Shaping a nanobody against a hydrogenase maturation protease

The starting design is a nanobody that finds no dependable resting place on its target, a hydrogenase maturation protease from Ignisphaera aggregans. All structures and binding outcomes here are computed predictions, not measurements.

Target sequence: MVEIVKRKDICKLIDNIIKNSYTIVCIGTYLRSDDRVALELCKIINRYNITTISCEHGLENCVHEIIEKKLTKLAIFDAAIIEGAELNGIVILSVDELEDIHGISISSHYIPINIVVRYLKDNLSNIEIIFIAIPVKNLEIGLEMSPEVKSLLEDIAKCFTYS

Starting design: QVQLVESGGGLVQPRGSLRLSCAASGFTVSKAIISWYRQAPGKEREMVSTILAPIDYTNYSDSVKGRFTISRDNAKNTVYLHMNSLKPEDTAVYYCNAKGGRSNPWGQGTQVTVSS

The predicted pose of the binder on its target:
């Protein structure tokens, strides 16, 4: 199931995530321009006593912490190229549908996220995952985020710090 | 104590073969994510191959696909990297890494040199 959440509705989603005690998991790469967007989100919100896990280069690099702390409610943020999409909101995706969704390309990682989730489910019962794709424009090698993506990041981050 | 020890590196001719071993102690490879990485001089460490033992998933980088095979021997608590059709560009220090336990240990590495 794919659900588009427009900018005006992002904070409603974020409030629900916080109220239900999801752990915020951020996946990305600092060396690929907009692919850092989720990592920067976790860096910002971590300053406000929100528990975050930053998974540079893929979710597989965080499985030890997730399993050790028995974190069974995860809100996973990652960058995606979304065909025809405006940078006007975020997208909720089913983990089971990540590879088959037309027009959406989740940021590349060594191990596909759905495969790492299968590993997590094998190690933790009753795991609940919300996957949130942040639309981006540029995944080429580079150290700077697009201005449009930075603006969207700020709007998302505000929702964690607002209340 | 959690430890990974690589072995099996050496000097080999082009188109030759080697088998690297990653022997684990302090945890069970059959429940882990084990990856081989390599690092050539002046380059970043790059993933070569990964095995997620509980779900029988294997993955390879494009540069080694069709030439390298990752496998495991649960009785010996060891993961192998079978390298065939070796090329000079495969020259690097090869490291194994485990994920999924209380830590993500790295081995100390084994040198593979393919003569030109």
């Amino acid at each position: 199931m794919v659900e588009i959440v427009k900018r005006k509705d992002i904070c409603k989603l974020i409030d629900n995530i916080i109220k239900n005690s999801y752990t915020i998991v951020c996946i990305g790469t600092y060396l690929r321009s907009d692919d850092r967007v989720a990592l920067e989100l976790c860096k910002i919100i971590n300053r406000y006593n929100i528990t975050t896990i930053s998974c540079e280069h893929g979710l597989e690099n965080c499985v030890h912490e997730i399993i050790e702390k028995k974190l069974t409610k995860l809100a996973i943020f990652d960058a995606a190229i979304i065909e025809g999409a405006e940078l006007n909101g975020i997208v909720i995706l089913s983990v089971d549908e990540l590879e088959d969704i037309h027009g959406i390309s989740i940021s590349s990682h060594y191990i596909p996220i759905n495969i790492v989730v299968r590993y997590l489910k094998d190690n933790l019962s009753n795991i609940e995952i919300i996957f949130i794709a942040i639309p981006v424009k540029n995944l080429e090698i580079g150290l700077e985020m697009s201005p449009e993506v930075k603006s969207l990041l700020e709007d998302i981050a505000k929702c964690f710090t607002y209340s | 104590q959690v430890q990974l020890v690589e072995s099996g590196g050496g000097l080999v001719q082009p188109r030759g073969s080697l088998r690297l071993s990653c022997a684990a102690s302090g945890f069970t490879v059959s429940k882990a994510i084990i990856s081989w990485y390599r690092q050539a001089p002046g380059k970043e460490r790059e993933m070569v191959s990964t095995i997620l033992a509980p779900i029988d998933y294997t993955n390879y980088s494009d540069s080694v696909k069709g030439r390298f095979t990752i496998s495991r021997d649960n009785a010996k608590n060891t993961v192998y990297l079978h390298m065939n059709s070796l090329k000079p560009e495969d020259t690097a220090v090869y490291y194994c890494n485990a994920k999924g336990g209380r830590s993500n240990p790295w081995g100390q590495g084994t040198q593979v040199t393919v003569s030109s």

Numbering runs sequentially along each chain, without an antibody scheme. Each round edits the binder's parent sequence, meaning the best design so far, and is compared with it.

Problem: What do I33M in CDR1 and N104H in CDR3 do together?

Solution: The pair scores below the parent sequence. A flexible methionine replaces a branched side chain and a ring replaces a small amide, but the binder remains unsettled, so no contact explains the drop.

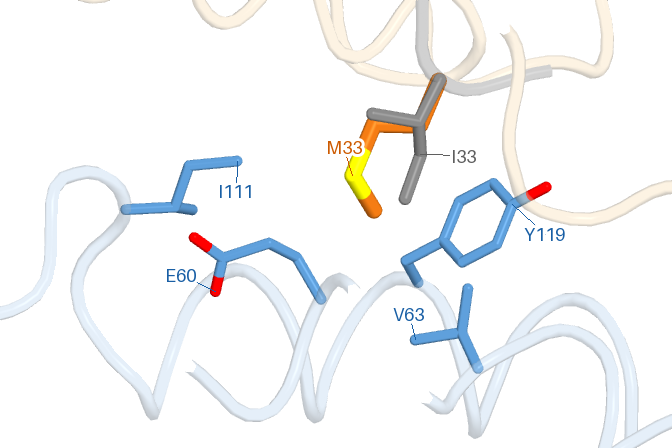
I33M near target Val63, Ile111 and Tyr119, with the old side chain gray, the new one orange and target residues blue. Here and below, any dashes link polar atoms that lie close in one sampled model; the description keeps to bonds found in a majority of the models.

Problem: How do T50L and Y57I, both in CDR2, fare?

Solution: They score below the parent sequence. Each removes a hydroxyl and leaves pure hydrocarbon, which could suit a greasy patch, yet no reliable placement emerges.

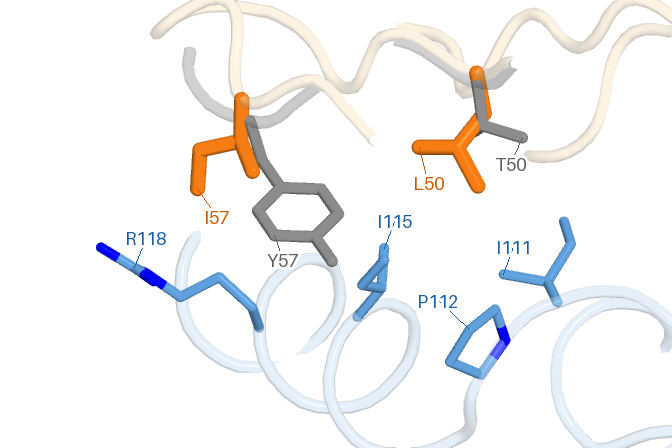
T50L and Y57I near target Ile111, Pro112 and Ile115, with the old binder overlaid on the new pose.

Problem: What follows from R102K and N104R in CDR3?

Solution: The result falls below the parent sequence. The loop keeps one positive charge and gains another, without finding a dependable hold on the target.

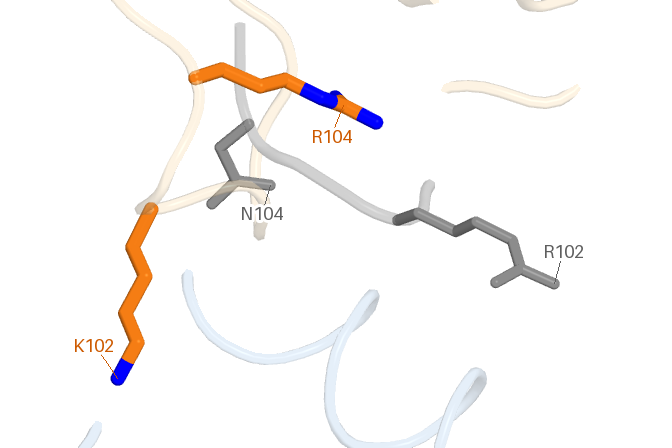
R102K and N104R, with the old binder overlaid on the new pose and no target residue near enough to draw.

Problem: Where do I55L in CDR2 and G100M in CDR3 leave the design?

Solution: It scores below the parent sequence. The first edit moves a branch point, and the second adds bulk where glycine allowed backbone freedom. With the placement still uncertain, neither can be singled out.

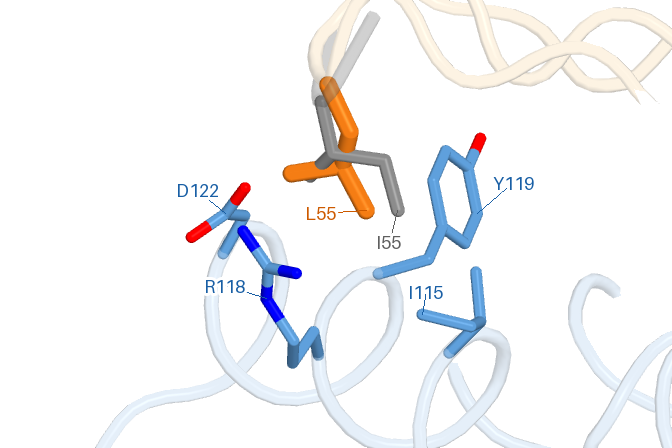
I55L near target Ile115, Arg118, Tyr119 and Asp122.

Problem: What happens with K99V and G101L in CDR3?

Solution: This version lands below the parent sequence. The loop loses a positive charge and gains two hydrophobic side chains, but the model identifies no firm partner for either.

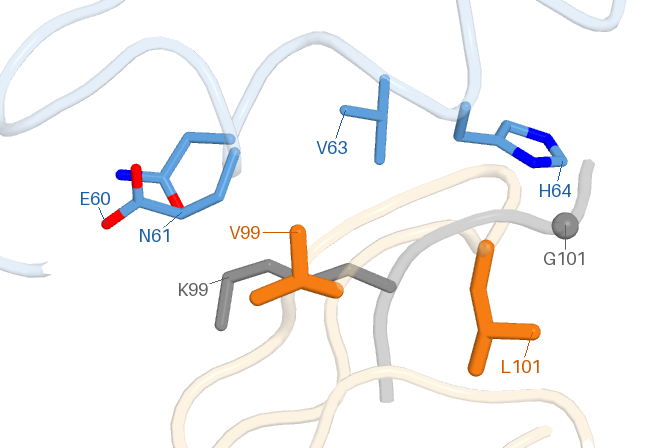
K99V and G101L near target Glu60, Asn61, Val63 and His64.

Problem: How does V29I in CDR1 combine with Y57F in CDR2?

Solution: The combination scores below the parent sequence. Both edits are conservative, adding one carbon and removing one hydroxyl, and the binder's position stays unresolved.

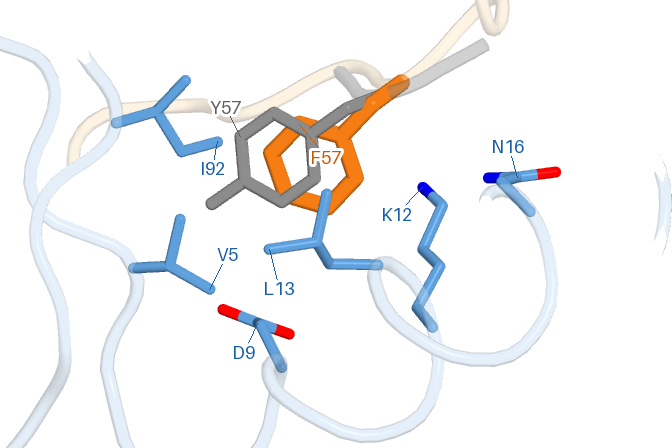
Y57F near target Asp9, Lys12 and Leu13, with the old binder overlaid on the new pose.

Problem: What about Y57H in CDR2 with R102V in CDR3?

Solution: These edits score below the parent sequence. The aromatic ring shrinks and a long, charged side chain becomes short and nonpolar. There is no trustworthy interface from which to read a cause.

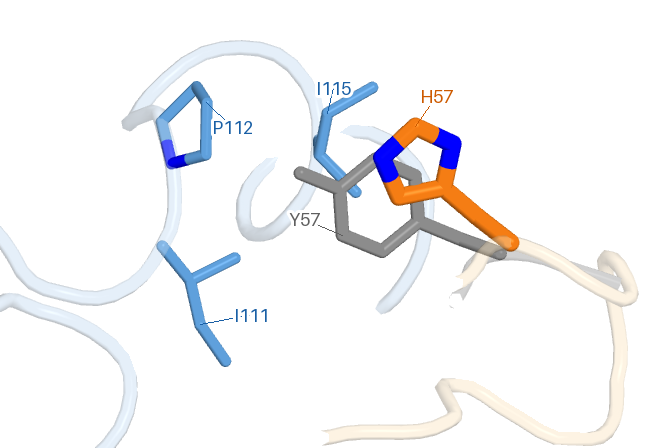
Y57H near target Ile111, Pro112 and Ile115.

Problem: How does the binder respond to I33L in CDR1 and P54K in CDR2?

Solution: It scores below the parent sequence. Leucine keeps its position hydrophobic, while lysine lifts proline's backbone constraint and adds positive charge. The binder still does not settle.

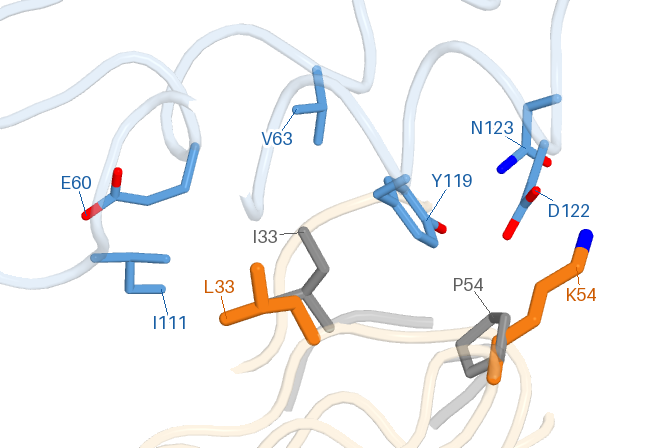
I33L and P54K near target Val63, Tyr119, Asp122 and Asn123.

Problem: What does Y57I in CDR2 do alone?

Solution: It scores below the parent sequence. This time the loss belongs to one edit. Tyrosine's broad ring or its hydroxyl may offer something isoleucine lacks, though there are no reliable contacts to confirm it.

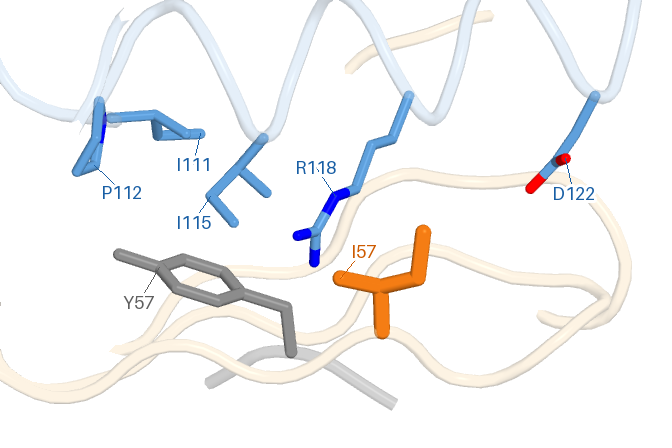
Y57I near target Ile111, Pro112, Ile115 and Arg118.

Problem: And if Y57I is joined by R102Y in CDR3?

Solution: The pair comes in below the parent sequence. Trading a charge for an aromatic ring in CDR3 does not make up for the CDR2 edit, and the placement remains doubtful.

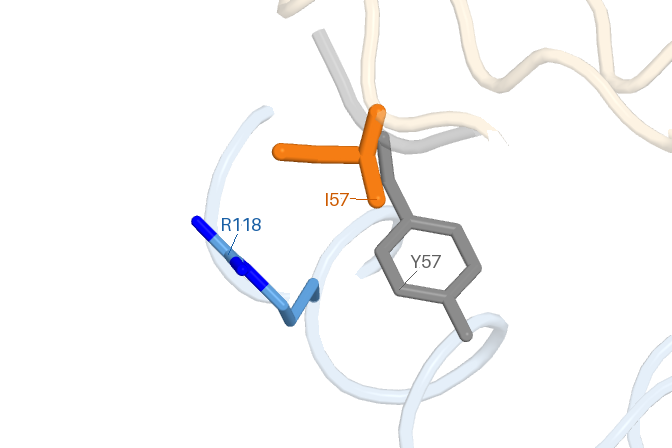
Y57I near target Arg118, with the old binder overlaid on the new pose.

Problem: What comes of P54F in CDR2 with G100R in CDR3?

Solution: The design scores below the parent sequence. Two compact residues that shape loop backbones give way to large ones, and neither newcomer finds a definite site.

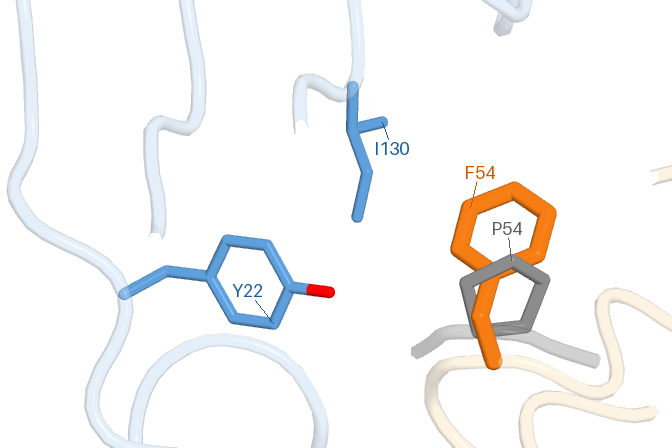
P54F near target Tyr22 and Ile130, with the old binder overlaid on the new pose.

Problem: How does I33M fare beside T50V in CDR2?

Solution: Together they score below the parent sequence, which is still the starting design. Valine keeps threonine's shape without its hydroxyl. No clear interface appears to explain the result.

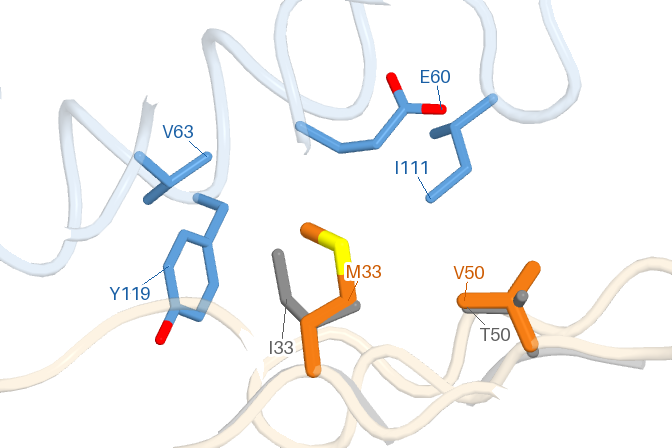
I33M and T50V near target Glu60, Val63, Ile111 and Tyr119.

Problem: What is the effect of P54E in CDR2 with G101S in CDR3?

Solution: The pair scores far above the parent sequence and replaces it. The binder now has a credible placement, with its Ser101 grazing target His64 and its Glu54 close to target Asp122. Two neighboring negative charges should repel, so these contacts hardly explain the gain. Replacing proline and glycine may change the shapes the loops prefer, but earlier pairs that replaced one or the other did poorly, so the incoming residues or their combination probably matter. Neither edit can take sole credit.

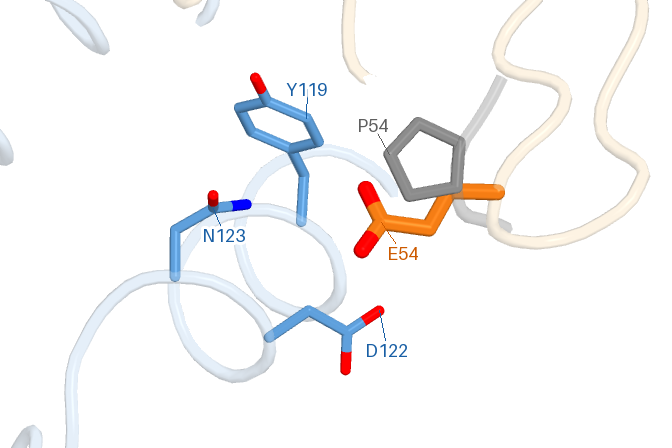
P54E near target Tyr119, Asp122 and Asn123.

Problem: What do K31I in CDR1 and G100S in CDR3 do to this design?

Solution: They score far below the parent sequence. Before the edits, the backbone of binder Lys31 hydrogen bonds to target Tyr119, and binder Gly100 lightly brushes target Val63 and Tyr119. Afterward the placement is uncertain again. Isoleucine could in principle make the same backbone bond, so it may act by shifting the loop. Alternatively, position 100 may have no room for a side chain, which would fit the earlier losses with methionine and arginine there.

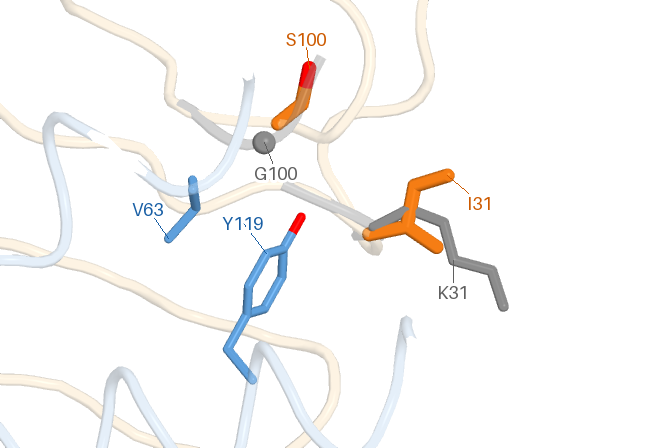
G100S and K31I near target Val63 and Tyr119.

Problem: How do S101L and S103G in CDR3 fare?

Solution: The design scores above the parent sequence, and both edits carry forward. Binder Leu101 only skims target His64, as serine did, and position 103 has no lasting contact either way. The gains lie elsewhere: binder Arg102 now rests against target His64 and makes a backbone hydrogen bond to it, and the backbone of binder Ile55 bonds to target Arg118. Glycine's freedom may help the loop settle. Leu101 also appeared in a losing pair with K99V, so its value may depend on its surroundings.

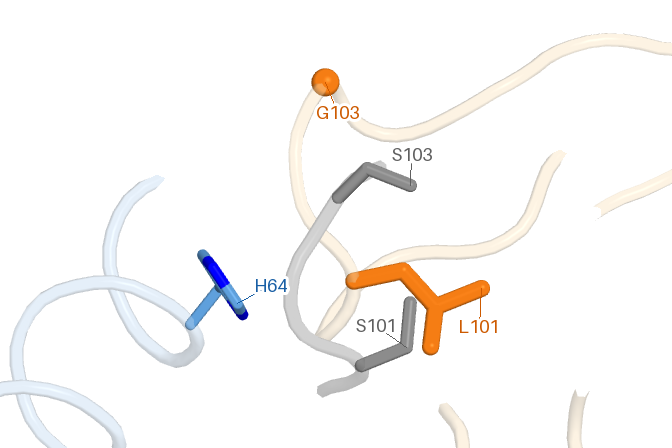
S101L and S103G near target His64.

Problem: What happens when Y57F in CDR2 is paired with N104K in CDR3?

Solution: The result is far below the parent sequence. In the parent sequence, binder Tyr57 lies against target Ile115, and binder Asn104 hydrogen bonds to the backbone of target Asn61. The edited binder loses its reliable placement. Phenylalanine keeps the ring, so the longer, charged lysine is a plausible culprit, consistent with the losing pairs that put histidine or arginine at 104. However, every round altering Tyr57 has also lost, so its hydroxyl may matter too.

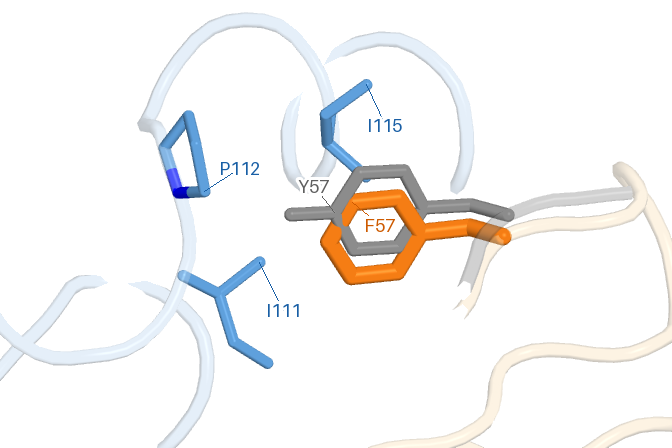
Y57F near target Ile111, Pro112 and Ile115.

Problem: What does L52I in CDR2 do by itself?

Solution: It scores above the parent sequence and is kept. Both leucine and isoleucine press against target Tyr119, but now binder Ile55 reaches that ring as well. Branching nearer the backbone probably lets the loop fit more snugly around the tyrosine. The design improves even though binder Arg102 loses a salt bridge to target Glu68.

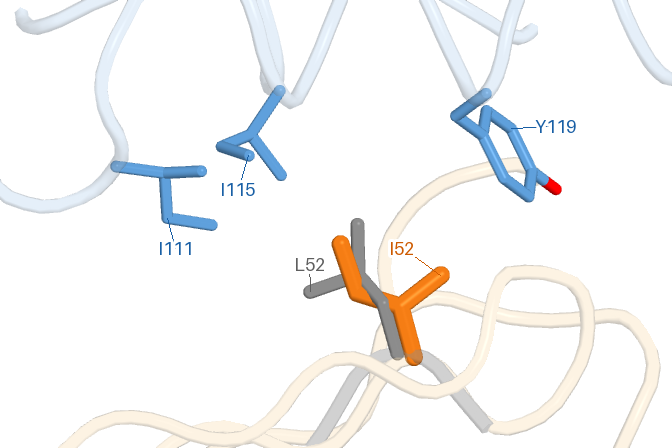
L52I near target Ile111, Ile115 and Tyr119.

Problem: Where do N59D in CDR2 and R102L in CDR3 lead?

Solution: The pair scores about level with the parent sequence, which stays in place. Binder Asn59 hydrogen bonds to the backbone of target Tyr110, whereas aspartate, lacking the amide's donor group, holds no steady contact. Binder Leu102 leans on target His64 as arginine did, suggesting that this contact needs no charge. Binder Lys99 gains a hydrogen bond to target Asn61, which may offset the lost one.

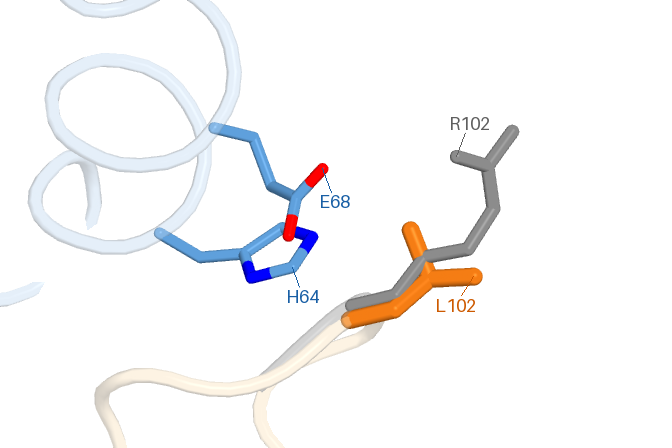
R102L near target His64 and Glu68.

The best design carries L52I, P54E, G101L and S103G. It scores far above the start, and its interface is predicted with confidence.

Final design: QVQLVESGGGLVQPRGSLRLSCAASGFTVSKAIISWYRQAPGKEREMVSTIIAEIDYTNYSDSVKGRFTISRDNAKNTVYLHMNSLKPEDTAVYYCNAKGLRGNPWGQGTQVTVSS

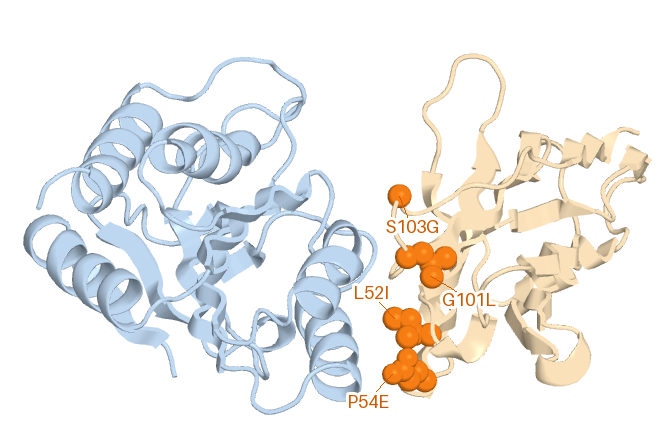
The whole final complex, with the target pale blue, the binder pale orange and side chains that differ from the start as orange spheres.

The predictions favor a binder that wraps the target's helical Tyr119. Binder Ile33, Ile52 and Ile55 supply branched hydrophobic side chains, with isoleucine preferred over leucine at 52, and Lys31 adds a backbone hydrogen bond. Binder Ile55 also meets target Arg118 and Asp122. Binder Glu54 lies against target Tyr119 and Asp122 and hydrogen bonds to target Asn123, so a nearby like charge appears tolerable.

Alongside, the modelled interface sets binder Tyr57 against target Ile115 and binder Thr50 against target Ile111. The target's loop residue Tyr110 is covered by the binder's framework Tyr37 and Met47, with the amide of binder Asn59 bonding to its backbone.

In CDR3, the predictions favor Lys99 against target Glu60 and Asn61, a short amide at 104 for the backbone of target Asn61, and a side chain at 102 long enough to rest on target His64. A salt bridge to target Glu68 seems dispensable. They lean toward glycine at binder positions 100 and 103, and against replacing binder Lys31, Tyr57 or Asn104. Of those cautions, only the one against isoleucine at 57 rests on an edit tried alone.